# Interface variants of a nanobody against the ADP-ribose pyrophosphatase YjhB

The starting design is a 119-residue nanobody (VHH) modelled against a strand and a neighbouring helix of YjhB, a NUDIX-family ADP-ribose pyrophosphatase from Jiangellaceae.

Target sequence: MTVIASARALLLDDAGRLVLIKRTKPGRRPYWTTPGGRVEPSDASIESALHRELMEELGATATIVAQIHVVAPTAAHPTRQHVFLARLLTMDPALRCGPELTDGHAPERVPIDRLDEIDLRPAELAIVAKLVLGGL

Starting design: QVQLQESGGGLVQPGGSLRLSCAASGFTSSLLNMYWVRQAPEKGLEWVSTISGDDGSTYYKDSVKGRFTVSRDNAKNTLYLQMNSLKPEDAAQYYCATIDNSPGITKYRGQGTQVTVSS

Predicted starting complex, target first:
Amino acid sequence: MTVIASARALLLDDAGRLVLIKRTKPGRRPYWTTPGGRVEPSDASIESALHRELMEELGATATIVAQIHVVAPTAAHPTRQHVFLARLLTMDPALRCGPELTDGHAPERVPIDRLDEIDLRPAELAIVAKLVLGGL
Amino acid sequence: QVQLQESGGGLVQPGGSLRLSCAASGFTSSLLNMYWVRQAPEKGLEWVSTISGDDGSTYYKDSVKGRFTVSRDNAKNTLYLQMNSLKPEDAAQYYCATIDNSPGITKYRGQGTQVTVSS
Repeated sequence: MTVIASARALLLDDAGRLVLIKRTKPGRRPYWTTPGGRVEPSDASIESALHRELMEELGATATIVAQIHVVAPTAAHPTRQHVFLARLLTMDPALRCGPELTDGHAPERVPIDRLDEIDLRPAELAIVAKLVLGGL
Repeated sequence: QVQLQESGGGLVQPGGSLRLSCAASGFTSSLLNMYWVRQAPEKGLEWVSTISGDDGSTYYKDSVKGRFTVSRDNAKNTLYLQMNSLKPEDAAQYYCATIDNSPGITKYRGQGTQVTVSS
């Protein structure tokens, strides 16, 4: 079975909040995801894929600090998710593009100590963020 | 049953060294991200280091970079933290930790081992 690579960011702003994507759909409770997505064949590296996804989803640029975690693939989700710590440099919503601009997807800044109040997916990333960033 | 057991803490002088161990059982630690975290009195839990379950890459908090080294011995299923050039601000209870996503999301943390740095 071919494992699909993806890149995700725990993206911190200047105030130490995570920049997340709030997802809303009719008839469902909202949930939050980290910015990121699949590595495509045209990407030069996993980090290049992350930079591309940050621009597409948020209109954002960032410094990638380090990979800090991997979400392992499963039979139901055959994606290896490389999770990076990143620091936000710029964000301009007018530069967002692709299907993430359509209904129900909005950037939201969430303090790390409030991650237990939201449905972050995958849920392990809330625990990772608190372990890695909770002392900031 | 997943268990983590830290050892190797103790009392050292500033500039001294210690090597912490984290013996893992009930899972293969090389398949998971493993963390070292610490907690000092009156402070919250603080991340120190990660070793990746993907390719064994290592990551460090800036204040310990160059002084601390995380490693693992896969044959012994054991994680290590080599701590050199210890400073009073490194004094803390040190824990190893992991997150196992099967079944469900479960965090595991050992009981910790105390590092005391005194002049």

Numbering is sequential along each chain and follows no antibody scheme. All structures and outcomes here come from computation, and none reflects a measured affinity.

Along the target strand, binder N33 and Y35 (CDR1) hydrogen-bond to H69, while binder Y59 (CDR2) lies over A66, Q67 and I68. Binder D54 forms a salt bridge with target R80. On the target helix, the binder's CDR3 residues I99, N101, I105 and K107 cover the face from A123 to L131, and its framework residue W47 meets V132.

Each candidate is made from, and compared with, the working design, meaning the best one so far.

## N33Y

Swapping N33 in CDR1 for tyrosine is predicted to be deleterious. The asparagine rests against target H69 and hydrogen-bonds to both that residue and the V70 backbone. An aromatic ring probably cannot reproduce this short-range polar fit, although the candidate has no reliable pose in which to check.

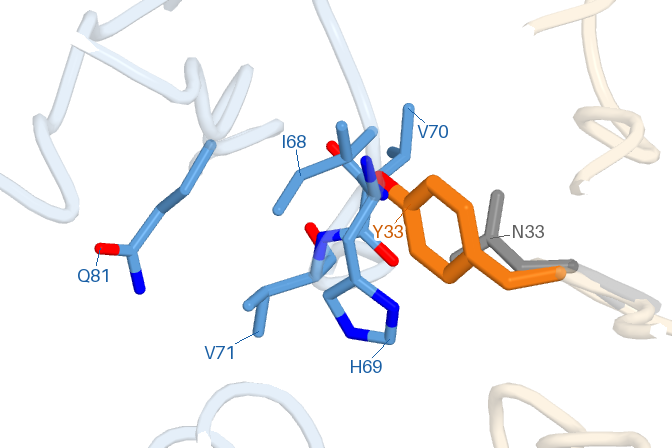
N33Y laid onto the earlier design's pose, with the old side chain in gray, the new one in orange and target I68, H69, V70, V71 and Q81 in blue. In every panel, a dashed line is a polar contact in that particular model; the description keeps to bonds found in a majority of the models.

## N33W

With tryptophan at the same position, predicted binding is reduced. The candidate cannot be placed with confidence. Tryptophan can donate a hydrogen bond, but its large, rigid ring is unlikely to match the geometry of the asparagine amide at target H69 and V70.

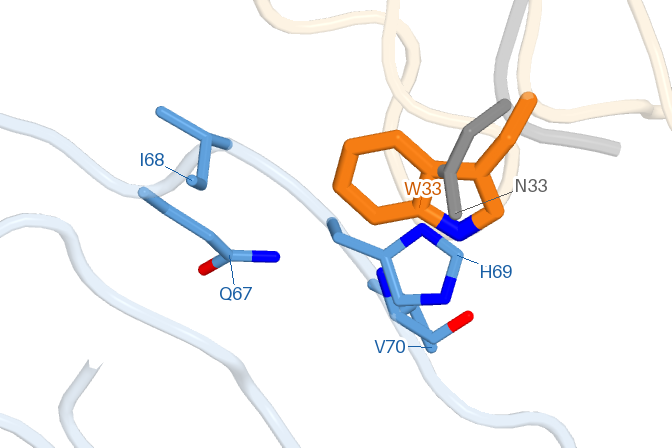
N33W laid onto the earlier design's pose, beside target Q67, I68, H69 and V70.

## D54F and Y59N

The CDR2 swaps D54F and Y59N make the modelled interaction far weaker. Phenylalanine cannot keep the salt bridge to target R80, and asparagine lacks the ring that covers target A66 to I68. The new pose is uncertain, and the pair does not reveal which loss matters more.

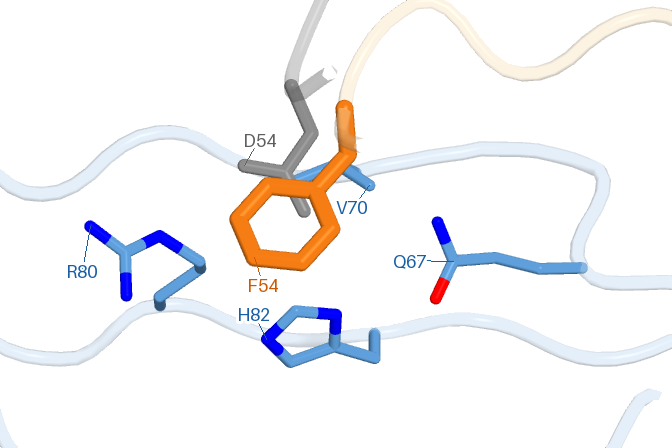
D54F with target Q67, V70, R80 and H82.

## N33L and D54N

A candidate combining N33L with D54N is much less likely to bind, by the model. No dependable pose emerges. Leucine is close to asparagine in size, but its side chain cannot hydrogen-bond to target H69 or V70, while D54N removes the charge facing R80. Either change could contribute.

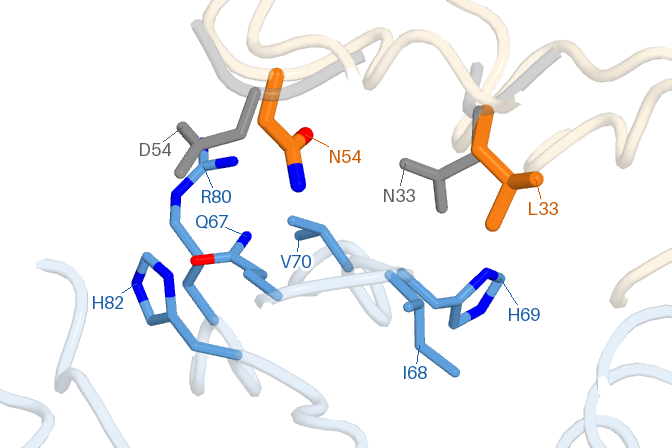
D54N and N33L laid onto the earlier design's pose, near target H69, V70 and R80.

## S52Y

The CDR2 swap S52Y is inferior by the score. Serine only grazes target Q67 and V70, so there is little direct contact to lose. Crowding of the strand by tyrosine is a plausible cause, though the model offers no trustworthy placement to confirm it.

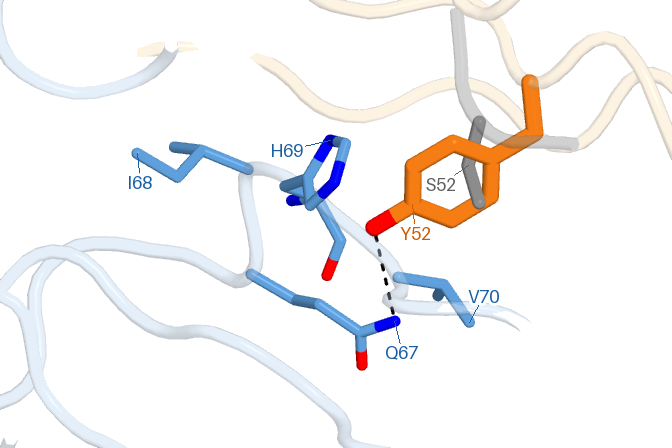
S52Y beside target Q67, I68, H69 and V70.

## Y35V

Predicted binding is sharply reduced when Y35 in CDR1 becomes valine. Tyrosine spans both parts of the site, hydrogen-bonding to H69 on the target strand and packing against L131 and V132 on the helix. Valine has no hydroxyl and much less reach, which may explain why the candidate finds no convincing pose. The starting sequence remains the working design.

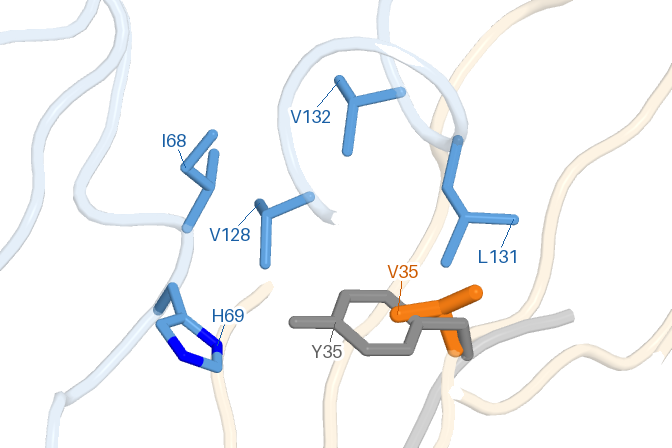
Y35V with target I68, H69, V128, L131 and V132.

## N101K and I105Y

Together, the CDR3 swaps N101K and I105Y are predicted to be beneficial. N101 hydrogen-bonds to target E124, whereas K101 makes no lasting contact. Y105 covers target A123, E124 and I127, as isoleucine does, but with a broader side chain.

Elsewhere, binder D55 gains a salt bridge to target R80, binder Y59 replaces D54 against target V70, and binder K107 leaves target I127. The benefit cannot be assigned to either swap alone, and both enter the working design.

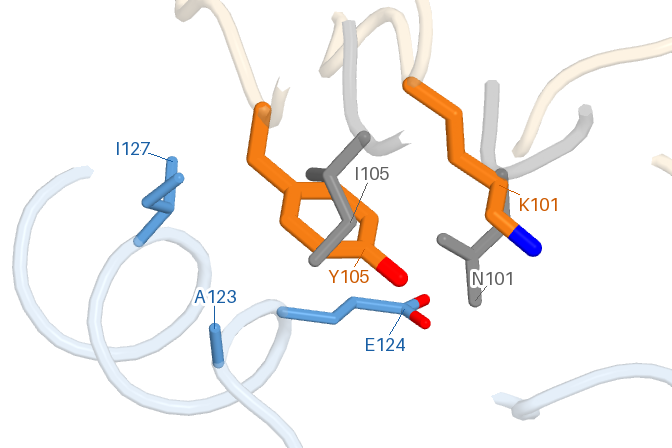
I105Y and N101K with target A123, E124 and I127.

## L31K

Swapping L31 in CDR1 for lysine leaves predicted binding essentially unchanged. Neither side chain steadily engages the target, which probably explains why a charge is tolerated here. The swap is not carried forward.

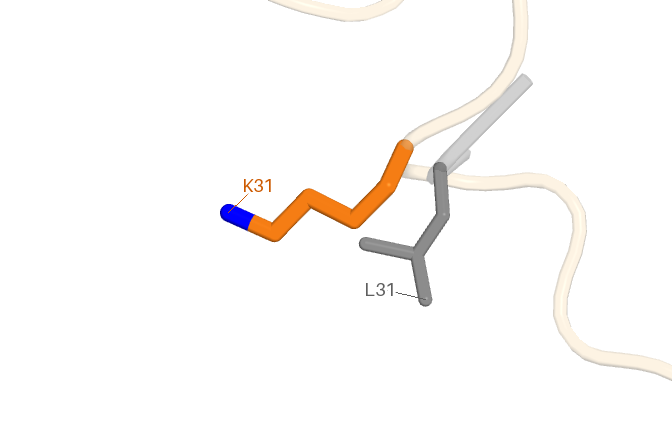
L31K, with no target residue close enough to be drawn.

## K107G

The modelled interaction gets much stronger with K107G in CDR3. In the working design the lysine lies against target L131, while glycine only brushes I127 and L131. Binder Y105 also gains a hydrogen bond to target E124. Since less contact at 107 serves better, the likely reading is that a long, charged side chain suits this hydrophobic face poorly. G107 joins the working design.

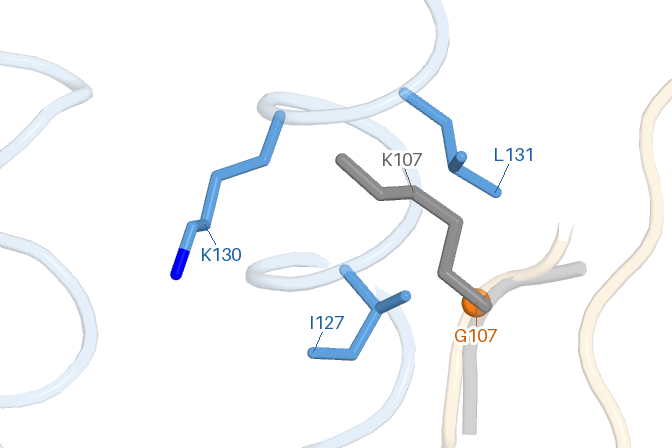
K107G beside target I127, K130 and L131.

## N33S and T50M

Pairing N33S in CDR1 with T50M in CDR2 is predicted to be strongly deleterious. The shorter serine scarcely reaches target H69 and loses the hydrogen bonds to H69 and V70. Threonine sits against target I68 and hydrogen-bonds to its backbone, whereas methionine lacks the hydroxyl and leans on H69 instead. Both swaps remove polar links to the strand, and their effects cannot be separated.

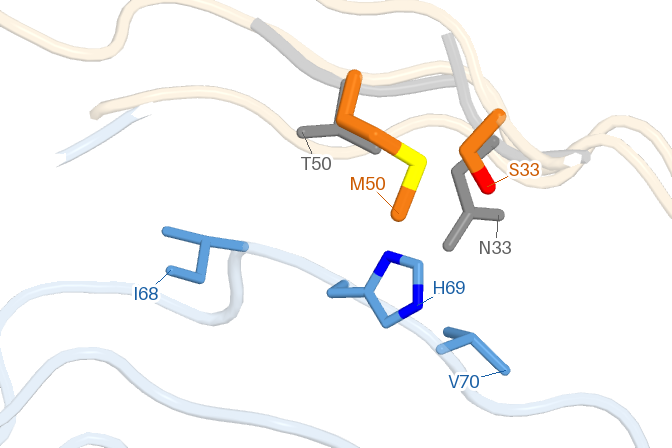
T50M and N33S with target I68, H69 and V70.

## T50Y and G107N

The candidate carrying T50Y and G107N is far inferior by the score. Its pose is unresolved, so any explanation is tentative. Tyrosine is probably too long to reproduce threonine's bond to the target I68 backbone, and asparagine would bring a polar amide near the hydrophobic I127 and L131.

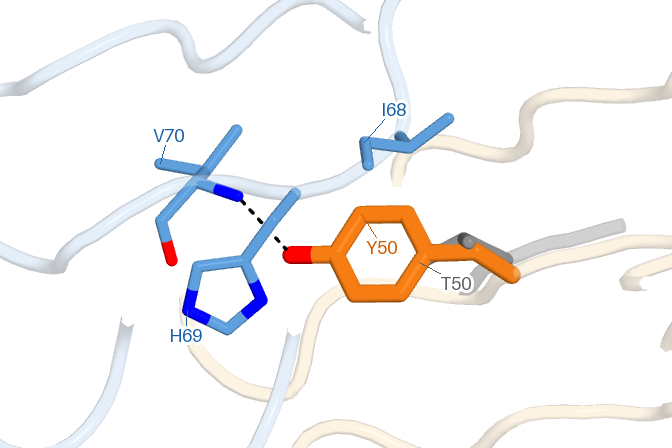
T50Y beside target I68, H69 and V70.

## Y105K

Lysine in place of Y105 makes the nanobody less likely to bind, by the model. Tyrosine packs against target A123 and E124 and hydrogen-bonds to the latter. Lysine merely skims I127 and forms no salt bridge with E124, despite the opposite charges. Lost helix coverage seems to outweigh a new contact between binder I99 and target E124, and Y105 stays.

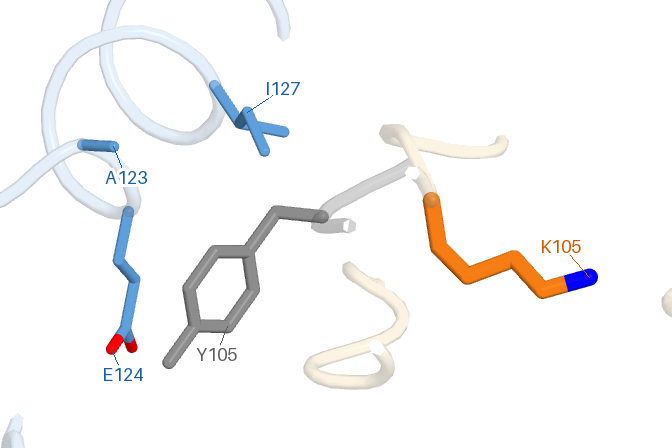
Y105K with target A123, E124 and I127.

## D54L

The CDR2 swap D54L is predicted to be neutral. Leucine keeps the contact that aspartate now makes with target A72 but gives up the salt bridge to R80. That bridge appears dispensable in this working design, perhaps because binder D55 also pairs with R80. D54 is retained.

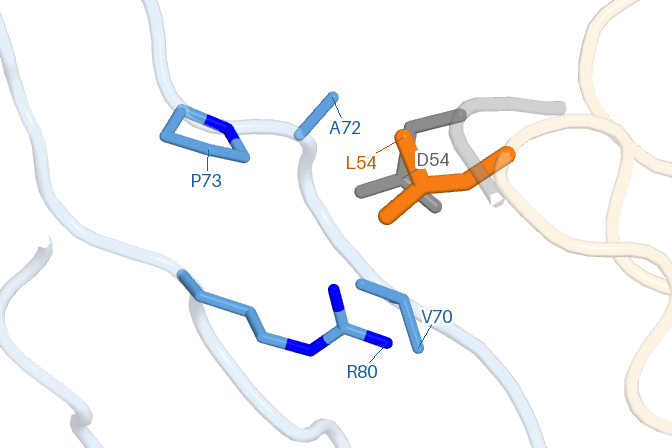
D54L with target V70, A72, P73 and R80.

## T98M and Y108V

With T98M and Y108V in CDR3, the modelled interaction is about as strong as before. Both positions lie at the fringe of the interface, making only glancing contact with target L131 before and after. Binder Y105 loses its hydrogen bond to target E124, which suggests that this bond counts for little alone. Neither swap is kept.

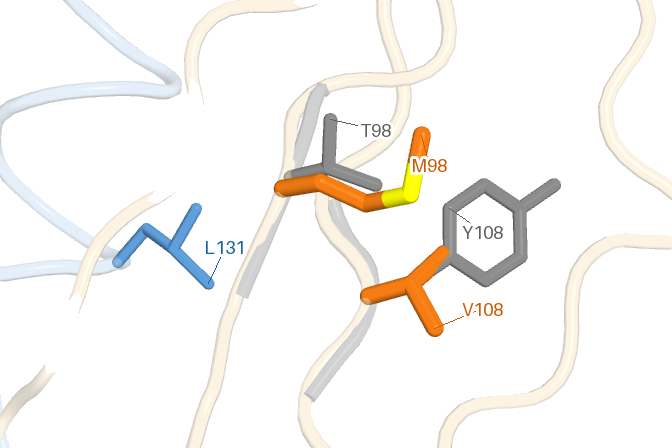
T98M and Y108V near target L131.

## Y105P and G107L

Predicted binding is improved by the CDR3 pair Y105P and G107L. Proline gives up tyrosine's hydrogen bond but fits against target A123, E124 and I127. Leucine settles onto I127 and L131, offering nonpolar surface that glycine lacks without the charge of the earlier lysine.

Binder K101 now forms a salt bridge with target E124, and framework V37 reaches target L131. In exchange, binder N33, Y35 and R109 lose packing against target H69, V132 and L136, respectively. Neither swap is tested alone, and both pass into the working design.

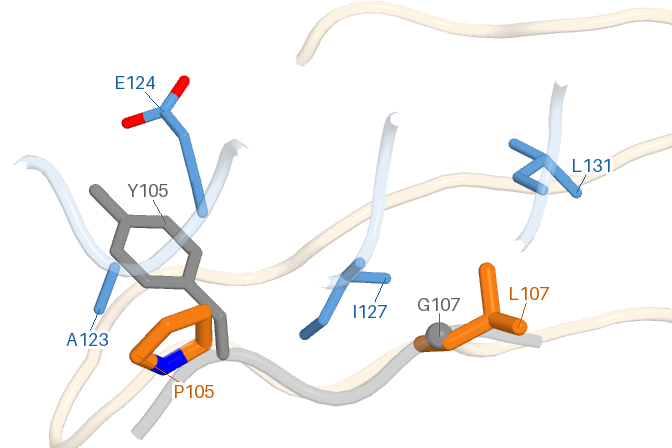
Y105P and G107L with target A123, E124, I127 and L131.

## Y59H and I99L

Combining Y59H in CDR2 with I99L in CDR3 greatly reduces predicted binding. Histidine still touches target Q67 but loses the hydrogen bond to it and the contact with V70. Leucine, branched differently from isoleucine, keeps target I127 but trades the hydrophobic V128 for E124.

CDR2 also loosens more widely: binder S52 leaves target V70, D54 leaves A72, and D55 loses its bridge to R80. Either swap, or both, may be responsible.

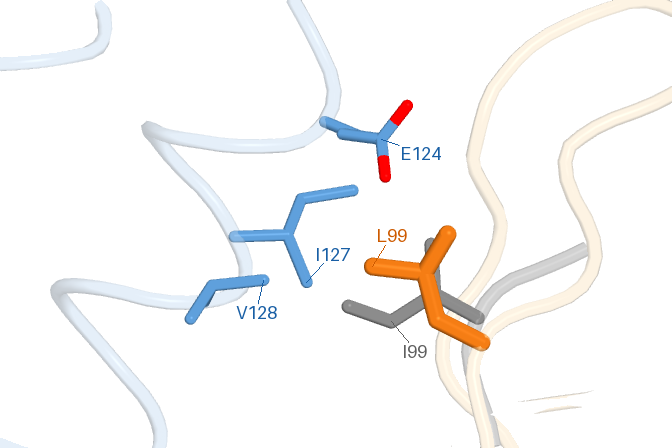
I99L with target E124, I127 and V128.

## Y35R and Y59F

The modelled interaction gets weaker with Y35R and Y59F. Arginine preserves the contacts with target H69 and L131 and adds a hydrogen bond to the I68 backbone. Phenylalanine stays against target Q67 and V70 but drops the hydrogen bond to Q67.

Binder N33 regains packing against target H69, while binder T50 and A97 lose theirs against I68 and L131. The missing hydroxyl at 59 or a charge beside L131 could be costly, but these mixed changes do not settle the cause.

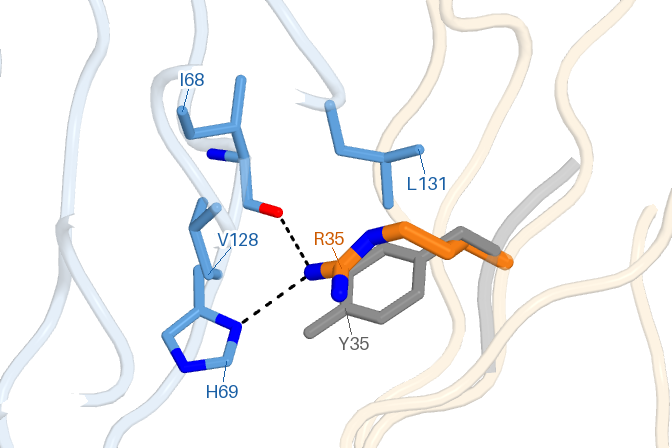
Y35R with target I68, H69, V128 and L131.

## I99F

On its own, I99F in CDR3 is predicted to be deleterious. Phenylalanine retains isoleucine's contacts with target I127 and V128 and extends to H69 and E124, so lost contacts do not explain the result. The ring may fit awkwardly between helix and strand. I99 is retained.

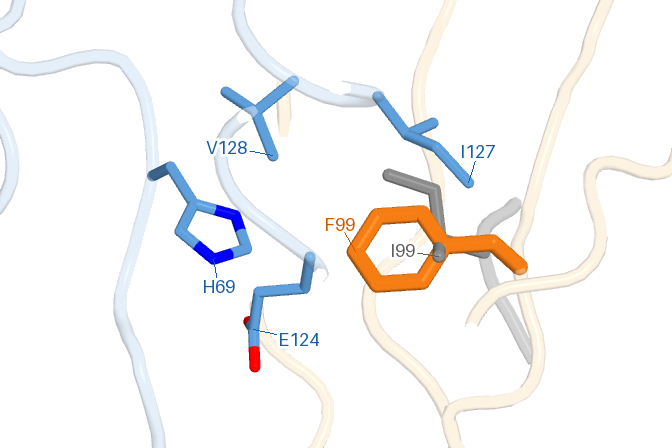
I99F with target H69, E124, I127 and V128.

## The final design and what the target favors

The best design in the series is the Y105P and G107L candidate, which differs from the start by N101K, I105P and K107L. It is far superior to the start by the score, and its interface is predicted with confidence.

Final design: QVQLQESGGGLVQPGGSLRLSCAASGFTSSLLNMYWVRQAPEKGLEWVSTISGDDGSTYYKDSVKGRFTVSRDNAKNTLYLQMNSLKPEDAAQYYCATIDKSPGPTLYRGQGTQVTVSS

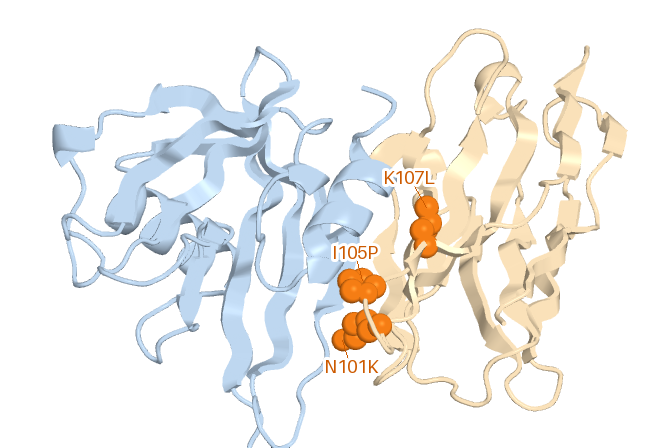
The whole final complex, with the target in pale blue, the binder in pale orange and the side chains that differ from the start as orange spheres.

Along the target strand from Q67 to V70, the predictions favor precisely placed hydrogen bonds. On the binder, that means asparagine at 33, threonine at 50 and tyrosines at 35 and 59, with a small residue at 52. Single swaps support N33, Y35 and S52, whereas the case for T50 and Y59 rests on paired ones. Binder D54 and D55 complement target R80, though 54 accepts leucine when D55 is engaged.

On the target helix, the predictions favor nonpolar side chains of modest size: isoleucine at binder position 99 against I127 and V128, and proline at 105 together with leucine at 107 across A123, I127 and L131. Framework V37 and W47 extend this hydrophobic cover, and binder K101 can pair with target E124. The model argues against aromatic bulk at binder positions 33, 52 and 99, lysine at 105 or 107, and swaps that strip hydrogen bonds from the strand.